# A helical minibinder against a GIY-YIG nuclease family protein

The starting design is an 81-residue minibinder with three helices, set against a GIY-YIG nuclease family protein from Bacteroidota, or possibly one domain of it. All structures and outcomes here are computed, and none has been checked by experiment.

Target sequence: MRQYNFFTYILTNHDRTVLYTGVTKDLEIRLIQHYFGSDNKDSFTAKYKCFYLVWFERHQYVQHAIDKEKQIKGLSRNKKIAMIEAENKNWTFLNKEIMEWPPIDPRADSSLRSE

Starting binder sequence: MSRRERRRAIRRAERALRRALRRYRRQKRLLRQFRAAAGPGVPLSALFRNPAFSRLFNKLVRIMARIERLLRRLFRLEAMQ

Co-folded model of the target and the binder:
Amino acid sequence: MRQYNFFTYILTNHDRTVLYTGVTKDLEIRLIQHYFGSDNKDSFTAKYKCFYLVWFERHQYVQHAIDKEKQIKGLSRNKKIAMIEAENKNWTFLNKEIMEWPPIDPRADSSLRSE
Amino acid sequence: MSRRERRRAIRRAERALRRALRRYRRQKRLLRQFRAAAGPGVPLSALFRNPAFSRLFNKLVRIMARIERLLRRLFRLEAMQ
Repeated sequence: MRQYNFFTYILTNHDRTVLYTGVTKDLEIRLIQHYFGSDNKDSFTAKYKCFYLVWFERHQYVQHAIDKEKQIKGLSRNKKIAMIEAENKNWTFLNKEIMEWPPIDPRADSSLRSE
Repeated sequence: MSRRERRRAIRRAERALRRALRRYRRQKRLLRQFRAAAGPGVPLSALFRNPAFSRLFNKLVRIMARIERLLRRLFRLEAMQ
């Protein structure tokens, strides 16, 4: 039986005041989609600019990813904060662990970060 | 829904998920090949100006949405009593 990587993840806005929980097959592509607003400018993440990854978990089995998302969505805000801070005390944006971030604007090539 | 009907629905959704995952892997490879041909260090913002890249990316997003919908369907089917 093949293993299928699935991700449960939490995004926030720059000021860390809004949280979005999702499940995806591909965290890199999903982060790109959120940032560029590709197919839905009316989405929650586009509206509140929730582009910044603060927590994620890889799952080998689809059931585990869905169960985790449901668990997180059922938590109070304080419990979500506690869960995030257990692994990410400083609310560091984890996007650079997944991909080069932020995505590069050609007009701003001199402002590129290659790290 | 009977136990037998539920099991058949689960098997159908699992087959659809496997097919969608194969399409995802193929589409992801096409996207990677496009980026490699464009050259190292080309930023995503520049790639998105090319309609061909945008079409490949958006197709991958649609395949991902189907996979995620199938995952939720499987969860609901497995939770039924």

The binder's third helix runs along the target. Its F57, L60, V61 and M64 cover target residues D26, I29, I32 and Q33, its E68 meets target T24 and R30, and its L71 and F75 reach target F6, V62, Q63 and I66. From the first helix, Y24 and K28 engage target D26. From the second, L44 and F48 rest on target I32 and F36.

Each candidate carries one replacement and is compared with the reference, the best design up to that point.

1. E to L at position 68, in the third helix, ranks far worse. The glutamate accepts a hydrogen bond from target T24 and forms a salt bridge with target R30. Leucine can do neither, and the candidate has no reliable placement on the target. The loss of these polar bonds is the likely cause.

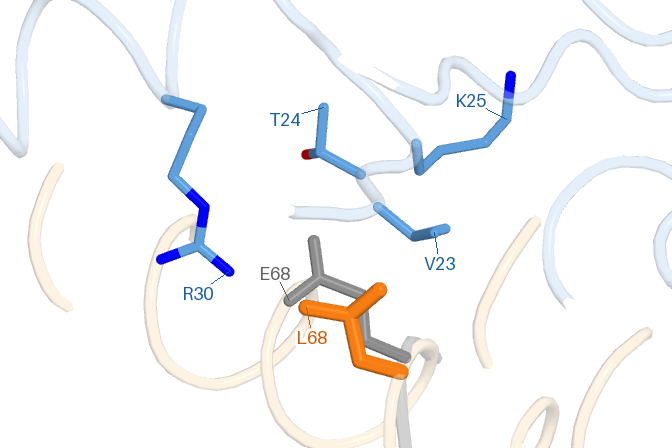
E to L at binder position 68, overlaid on the reference pose near target V23, T24, K25 and R30, with the old side chain gray, the new one orange and target residues blue. Only one of the repeated predictions is pictured each time, with dashes for its possible hydrogen bonds; some don't hold up in repeat predictions, and the text doesn't count them.

2. F to N at position 57, also in the third helix, is predicted to impair binding severely. The phenyl ring lies across target I29, I32 and Q33, whereas with asparagine no dependable complex emerges. A small polar amide is probably a poor cover for two isoleucines.

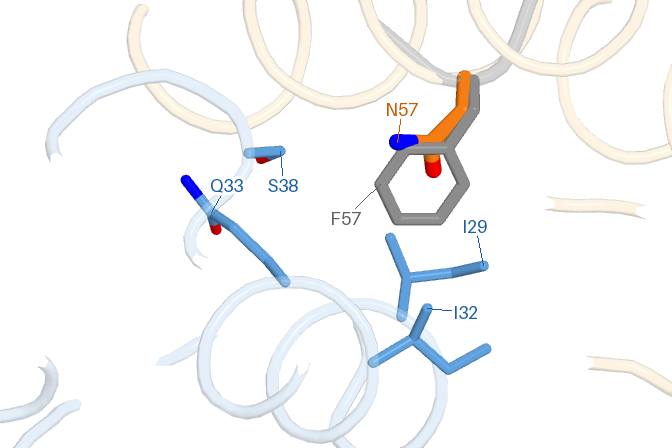
F to N at position 57, overlaid on the reference pose near target I29, I32, Q33 and S38.

3. With Y to R at position 24, in the first helix, computed binding goes down sharply. Tyrosine rests against target K25 and D26 and hydrogen-bonds to the latter. Arginine could in principle pair with that aspartate, yet the binder's placement becomes uncertain. A flexible, charged chain beside the target's lysine may be no substitute for a rigid ring.

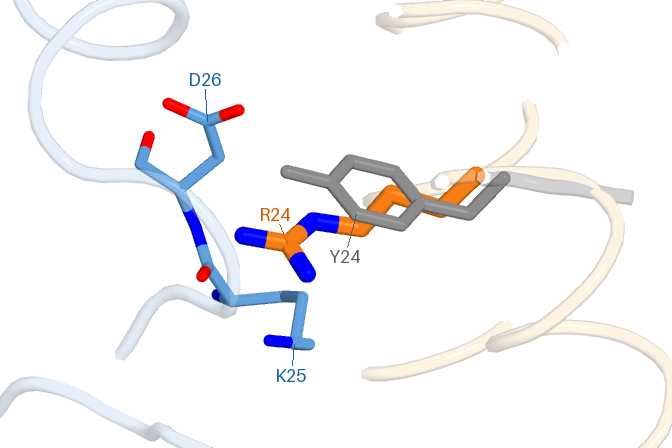
Y to R at position 24, overlaid on the reference pose near target K25 and D26.

4. Y to L at position 24 is computed to be highly unfavorable. Leucine offers nonpolar bulk but cannot hydrogen-bond to target D26, and again no convincing arrangement is found. Together, the two replacements suggest that the site wants tyrosine's combination of a flat surface and a precisely held donor.

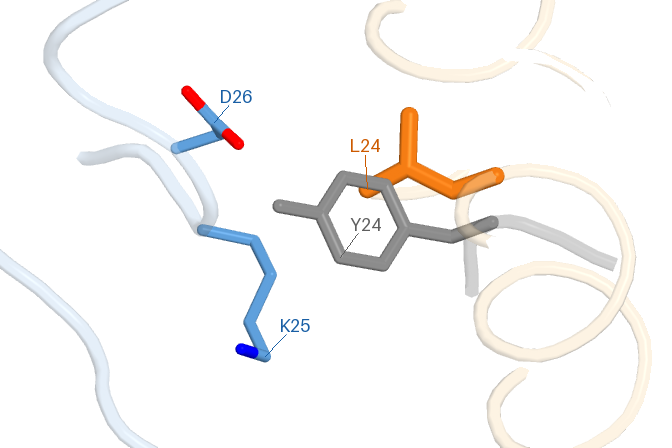
Y to L at position 24, with target K25 and D26.

5. For L to R at position 71, late in the third helix, predicted binding is much weaker. Leucine touches target F6 and V62, while the arginine candidate cannot be placed with confidence. Pressing a charge against these nonpolar residues probably costs hydration without supplying a partner in return.

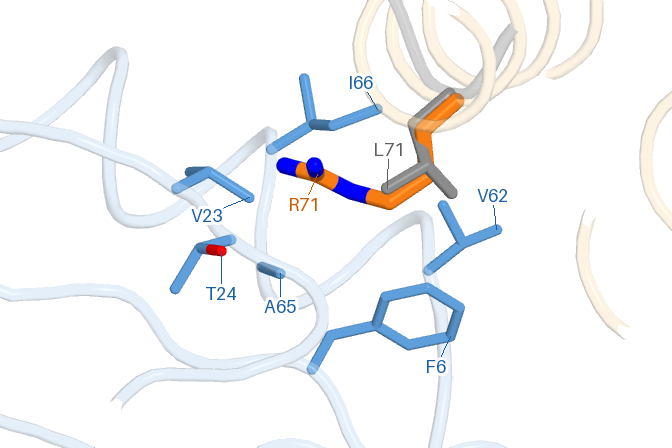
L to R at position 71, overlaid on the reference pose near target F6, V23, T24, V62, A65 and I66.

6. I to V at position 67, in the third helix, ranks better. Isoleucine leans on target K25, which valine, one carbon shorter, only grazes. Elsewhere, binder L17 gains contact with target Y4, and binder E68 with target F6 and K25. Binder L71 leaves target V62, and binder R72 loses its salt bridge to target E69. The smaller side chain may let the helix settle differently, though this mixed exchange does not clearly explain the gain. The candidate becomes the reference.

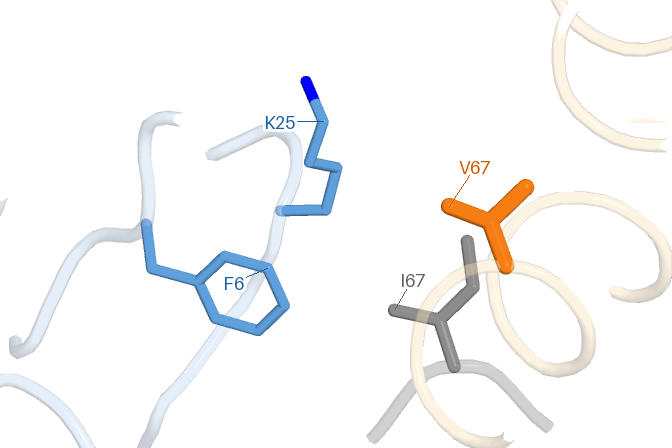
I to V at position 67, with target F6 and K25.

7. A to D at position 65, in the same helix, is predicted to improve binding. Alanine has no lasting contact, but aspartate forms a salt bridge with target R30, about a helical turn from binder E68. The bridge between binder R72 and target E69 also returns, while binder L44 and S45 lose contacts with target P103, and S45 with target F36. The added charge pairing plausibly outweighs those losses. D65 joins V67 in the new reference.

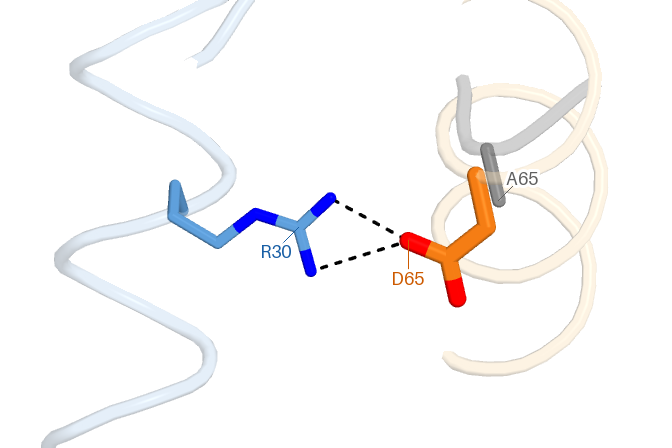
A to D at position 65, with target R30.

8. E to T at position 14, in the first helix, leaves the ranking about the same. In this reference the glutamate forms a salt bridge with target R2, which threonine gives up. Binder S45 meanwhile gains hydrogen bonds to the target backbone at P103 and D105. Either the bridge near the target's terminus is worth little or the changes offset each other. The reference keeps E14.

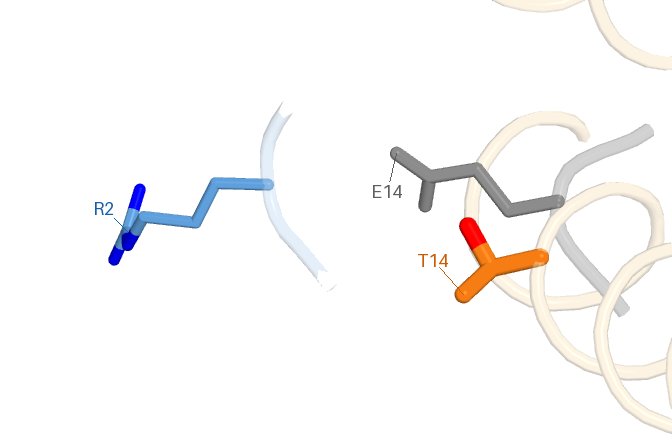
E to T at position 14, with target R2.

9. Computed binding goes up with M to L at position 64, midway along the third helix. Both side chains touch target D26, I29 and R30, so the partners alone do not account for the difference. Leucine is similar in size, suits a helix and has fewer rotatable bonds, so it may fill the space at a lower cost in flexibility. L64 is carried into the reference.

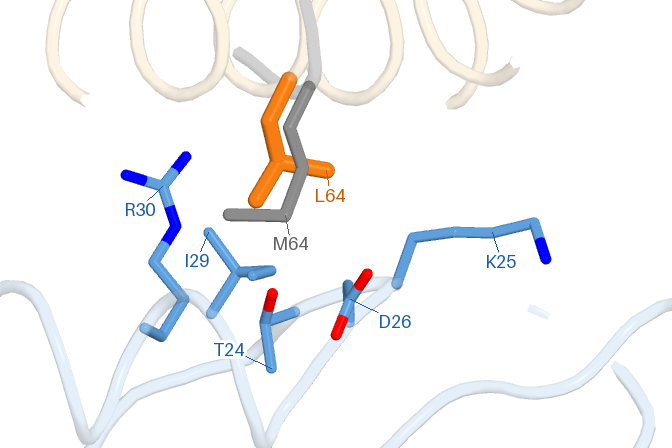
M to L at position 64, with target T24, K25, D26, I29 and R30.

10. E to T at position 14, now on the reference containing L64, makes no appreciable difference to predicted binding. This time neither side chain holds a contact with the target, which supports the view that the earlier bridge to target R2 is dispensable. The replacement is not kept.

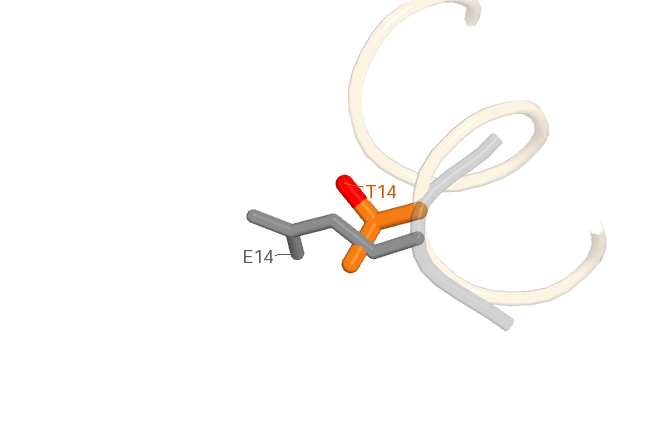
E to T at position 14, with no target residue near enough to be drawn.

11. E to R at position 68 is computed to be strongly unfavorable. In the current reference, the glutamate hydrogen-bonds to target T24 and the backbone of target K25 while pairing with target R30. The arginine candidate has no trustworthy placement. Reversing the charge presumably removes the acceptor for those bonds and sets one arginine against another.

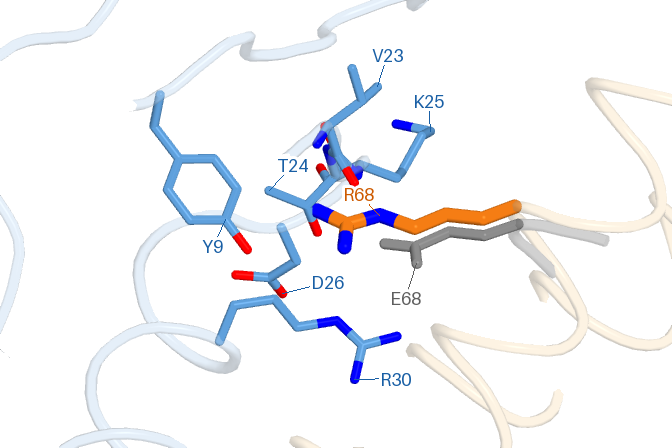
E to R at position 68, overlaid on the reference pose near target Y9, V23, T24, K25, D26 and R30.

12. A to V at position 46, in the second helix, ranks about level with the reference. Neither residue makes a persistent contact with the target, so the extra nonpolar bulk apparently has nothing to cover. Alanine stays.

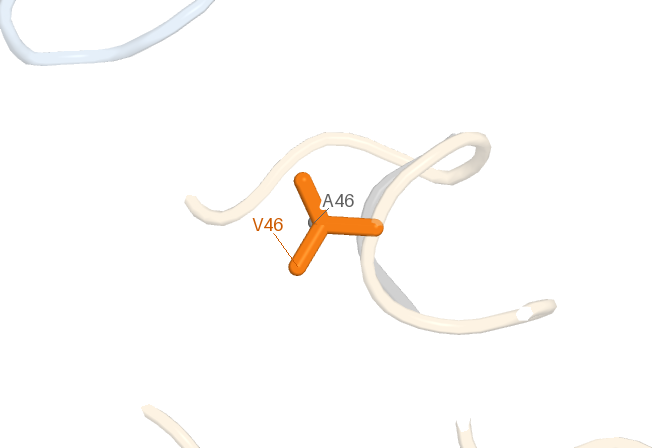
A to V at position 46, with no target residue within drawing range.

13. Predicted binding is essentially unchanged by V to T at position 42, in the loop before the second helix. Valine has no stable contact, and threonine, similar in shape but bearing a hydroxyl, just brushes target E100. Binder L17 picks up target Y4, and binder L44 and S45 pick up target P103. These peripheral contacts seem to count for little, and the reference stands.

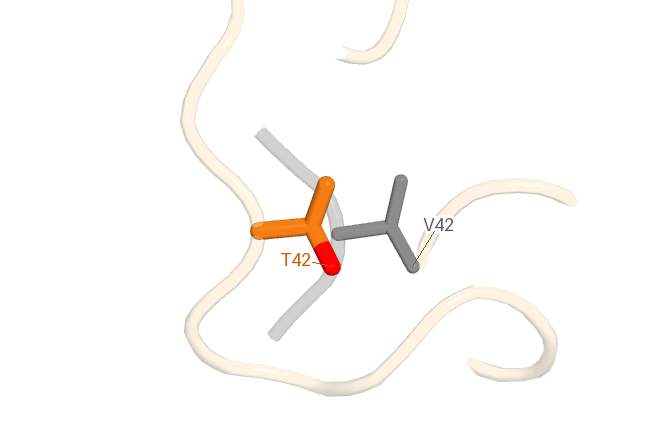
V to T at position 42, with no target residue close enough to appear.

14. E to L at position 68, applied to the current reference, ranks far worse. Leucine still touches target T24, but the hydrogen bonds to target T24 and K25 and the bridge to target R30 disappear, and the binder shifts on the target. Although binder D65 offers R30 another acidic partner, it evidently cannot stand in for the glutamate.

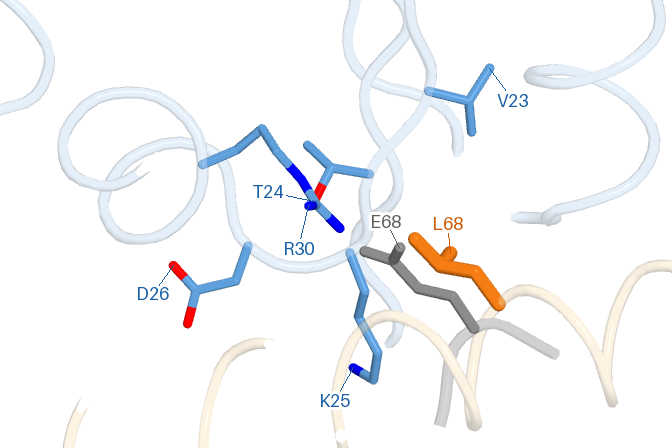
E to L at position 68, with target V23, T24, K25, D26 and R30.

15. F to W at position 57 sends computed binding steeply down. Tryptophan touches the same target residues, I29, I32 and Q33. However, binder V61 loses target Q33 and binder R72 loses target I66, while binder L44 gains target P103. The larger ring may disturb the seating of the third helix. Taken with the asparagine result, this suggests a site that selects for shape as well as nonpolar character.

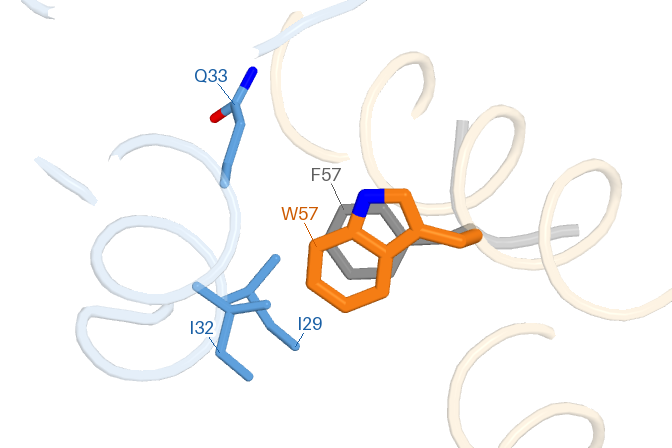
F to W at position 57, with target I29, I32 and Q33.

16. L to S at position 64 is predicted to impair binding greatly. Leucine spans target D26, I29 and R30, whereas serine scarcely reaches D26. A new hydrogen bond from binder N58 to target S38 and contacts from binder L44 and S45 to target P103 do not compensate. The small polar side chain probably leaves a gap in the middle of the interface.

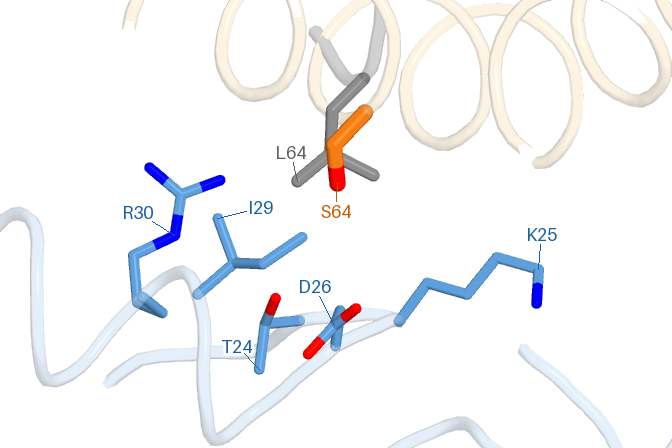
L to S at position 64, with target T24, K25, D26, I29 and R30.

17. L to Y at position 71 is computed to be roughly neutral. Here leucine touches only target F6, and tyrosine adds target K25 and V62 without benefit. Given the arginine result, the site seems to accept different shapes provided that they are uncharged and largely nonpolar. Leucine remains in the reference.

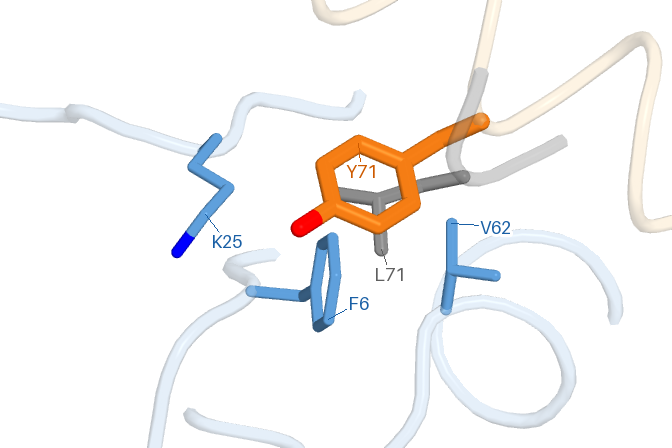
L to Y at position 71, with target F6, K25 and V62.

18. With L to F at position 64, predicted binding is far weaker. The ring keeps leucine's partners and adds target K25 and Q33, but the binder moves. Its first helix gains contacts with target V62 and K25, while its L44 loses target I32 and F36 and its F48 loses target I32. Phenylalanine appears too bulky, gathering local contacts at the expense of the second helix. The results at this position point to a medium-sized nonpolar side chain.

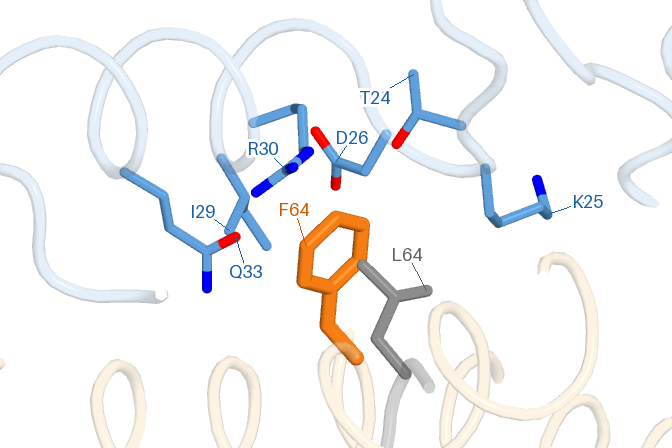
L to F at position 64, with target T24, K25, D26, I29, R30 and Q33.

19. F to L at position 48, in the second helix, ranks about the same. Phenylalanine covers target I32 and F36, and leucine retains only F36. Binder R72 also loses contact with target I66. Binder L44 and F57 still cover I32, which may explain the tolerance. The reference keeps F48.

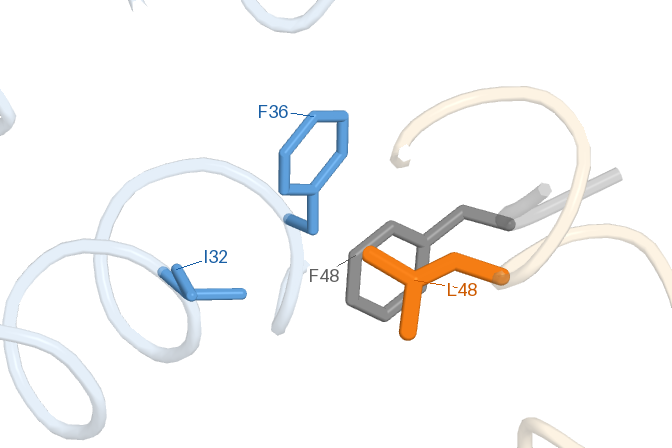
F to L at position 48, with target I32 and F36.

The best design overall is the candidate from paragraph 9, which combines I to V at position 67, A to D at position 65 and M to L at position 64. It ranks far better than the start, and its interface is predicted with confidence.

Final binder sequence: MSRRERRRAIRRAERALRRALRRYRRQKRLLRQFRAAAGPGVPLSALFRNPAFSRLFNKLVRILDRVERLLRRLFRLEAMQ

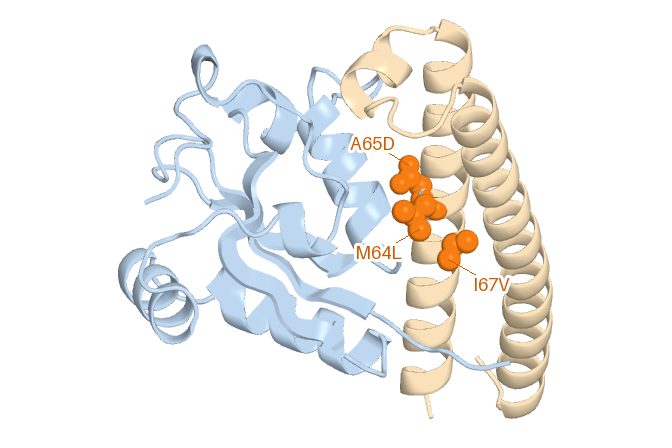
The whole final complex, with the target pale blue, the binder pale orange and the side chains that differ from the start as orange spheres.

Against this target, the predictions favor a closely fitted nonpolar patch beside a set of specific polar bonds. Binder F57 covers target I29, I32 and Q33, and binder L64 sits against target D26, I29 and R30. Both a small polar residue and a larger aromatic one are strongly disfavored at each position. Binder E68 supplies the acceptor and negative charge for target T24, the K25 backbone and R30, with binder D65 as a second partner for R30. Binder Y24 offers a ring and hydroxyl to target D26. Leucine and arginine are to be avoided at both 24 and 68.

Around this core, the predictions prefer valine to isoleucine at binder position 67 and accept leucine or tyrosine, but not arginine, at 71. Position 48 takes phenylalanine or leucine, and positions 14, 42 and 46 are indifferent to the replacements tried. Extra contacts alone bring no assured gain in predicted binding, which appears to depend on matching size and charge while keeping the helices seated.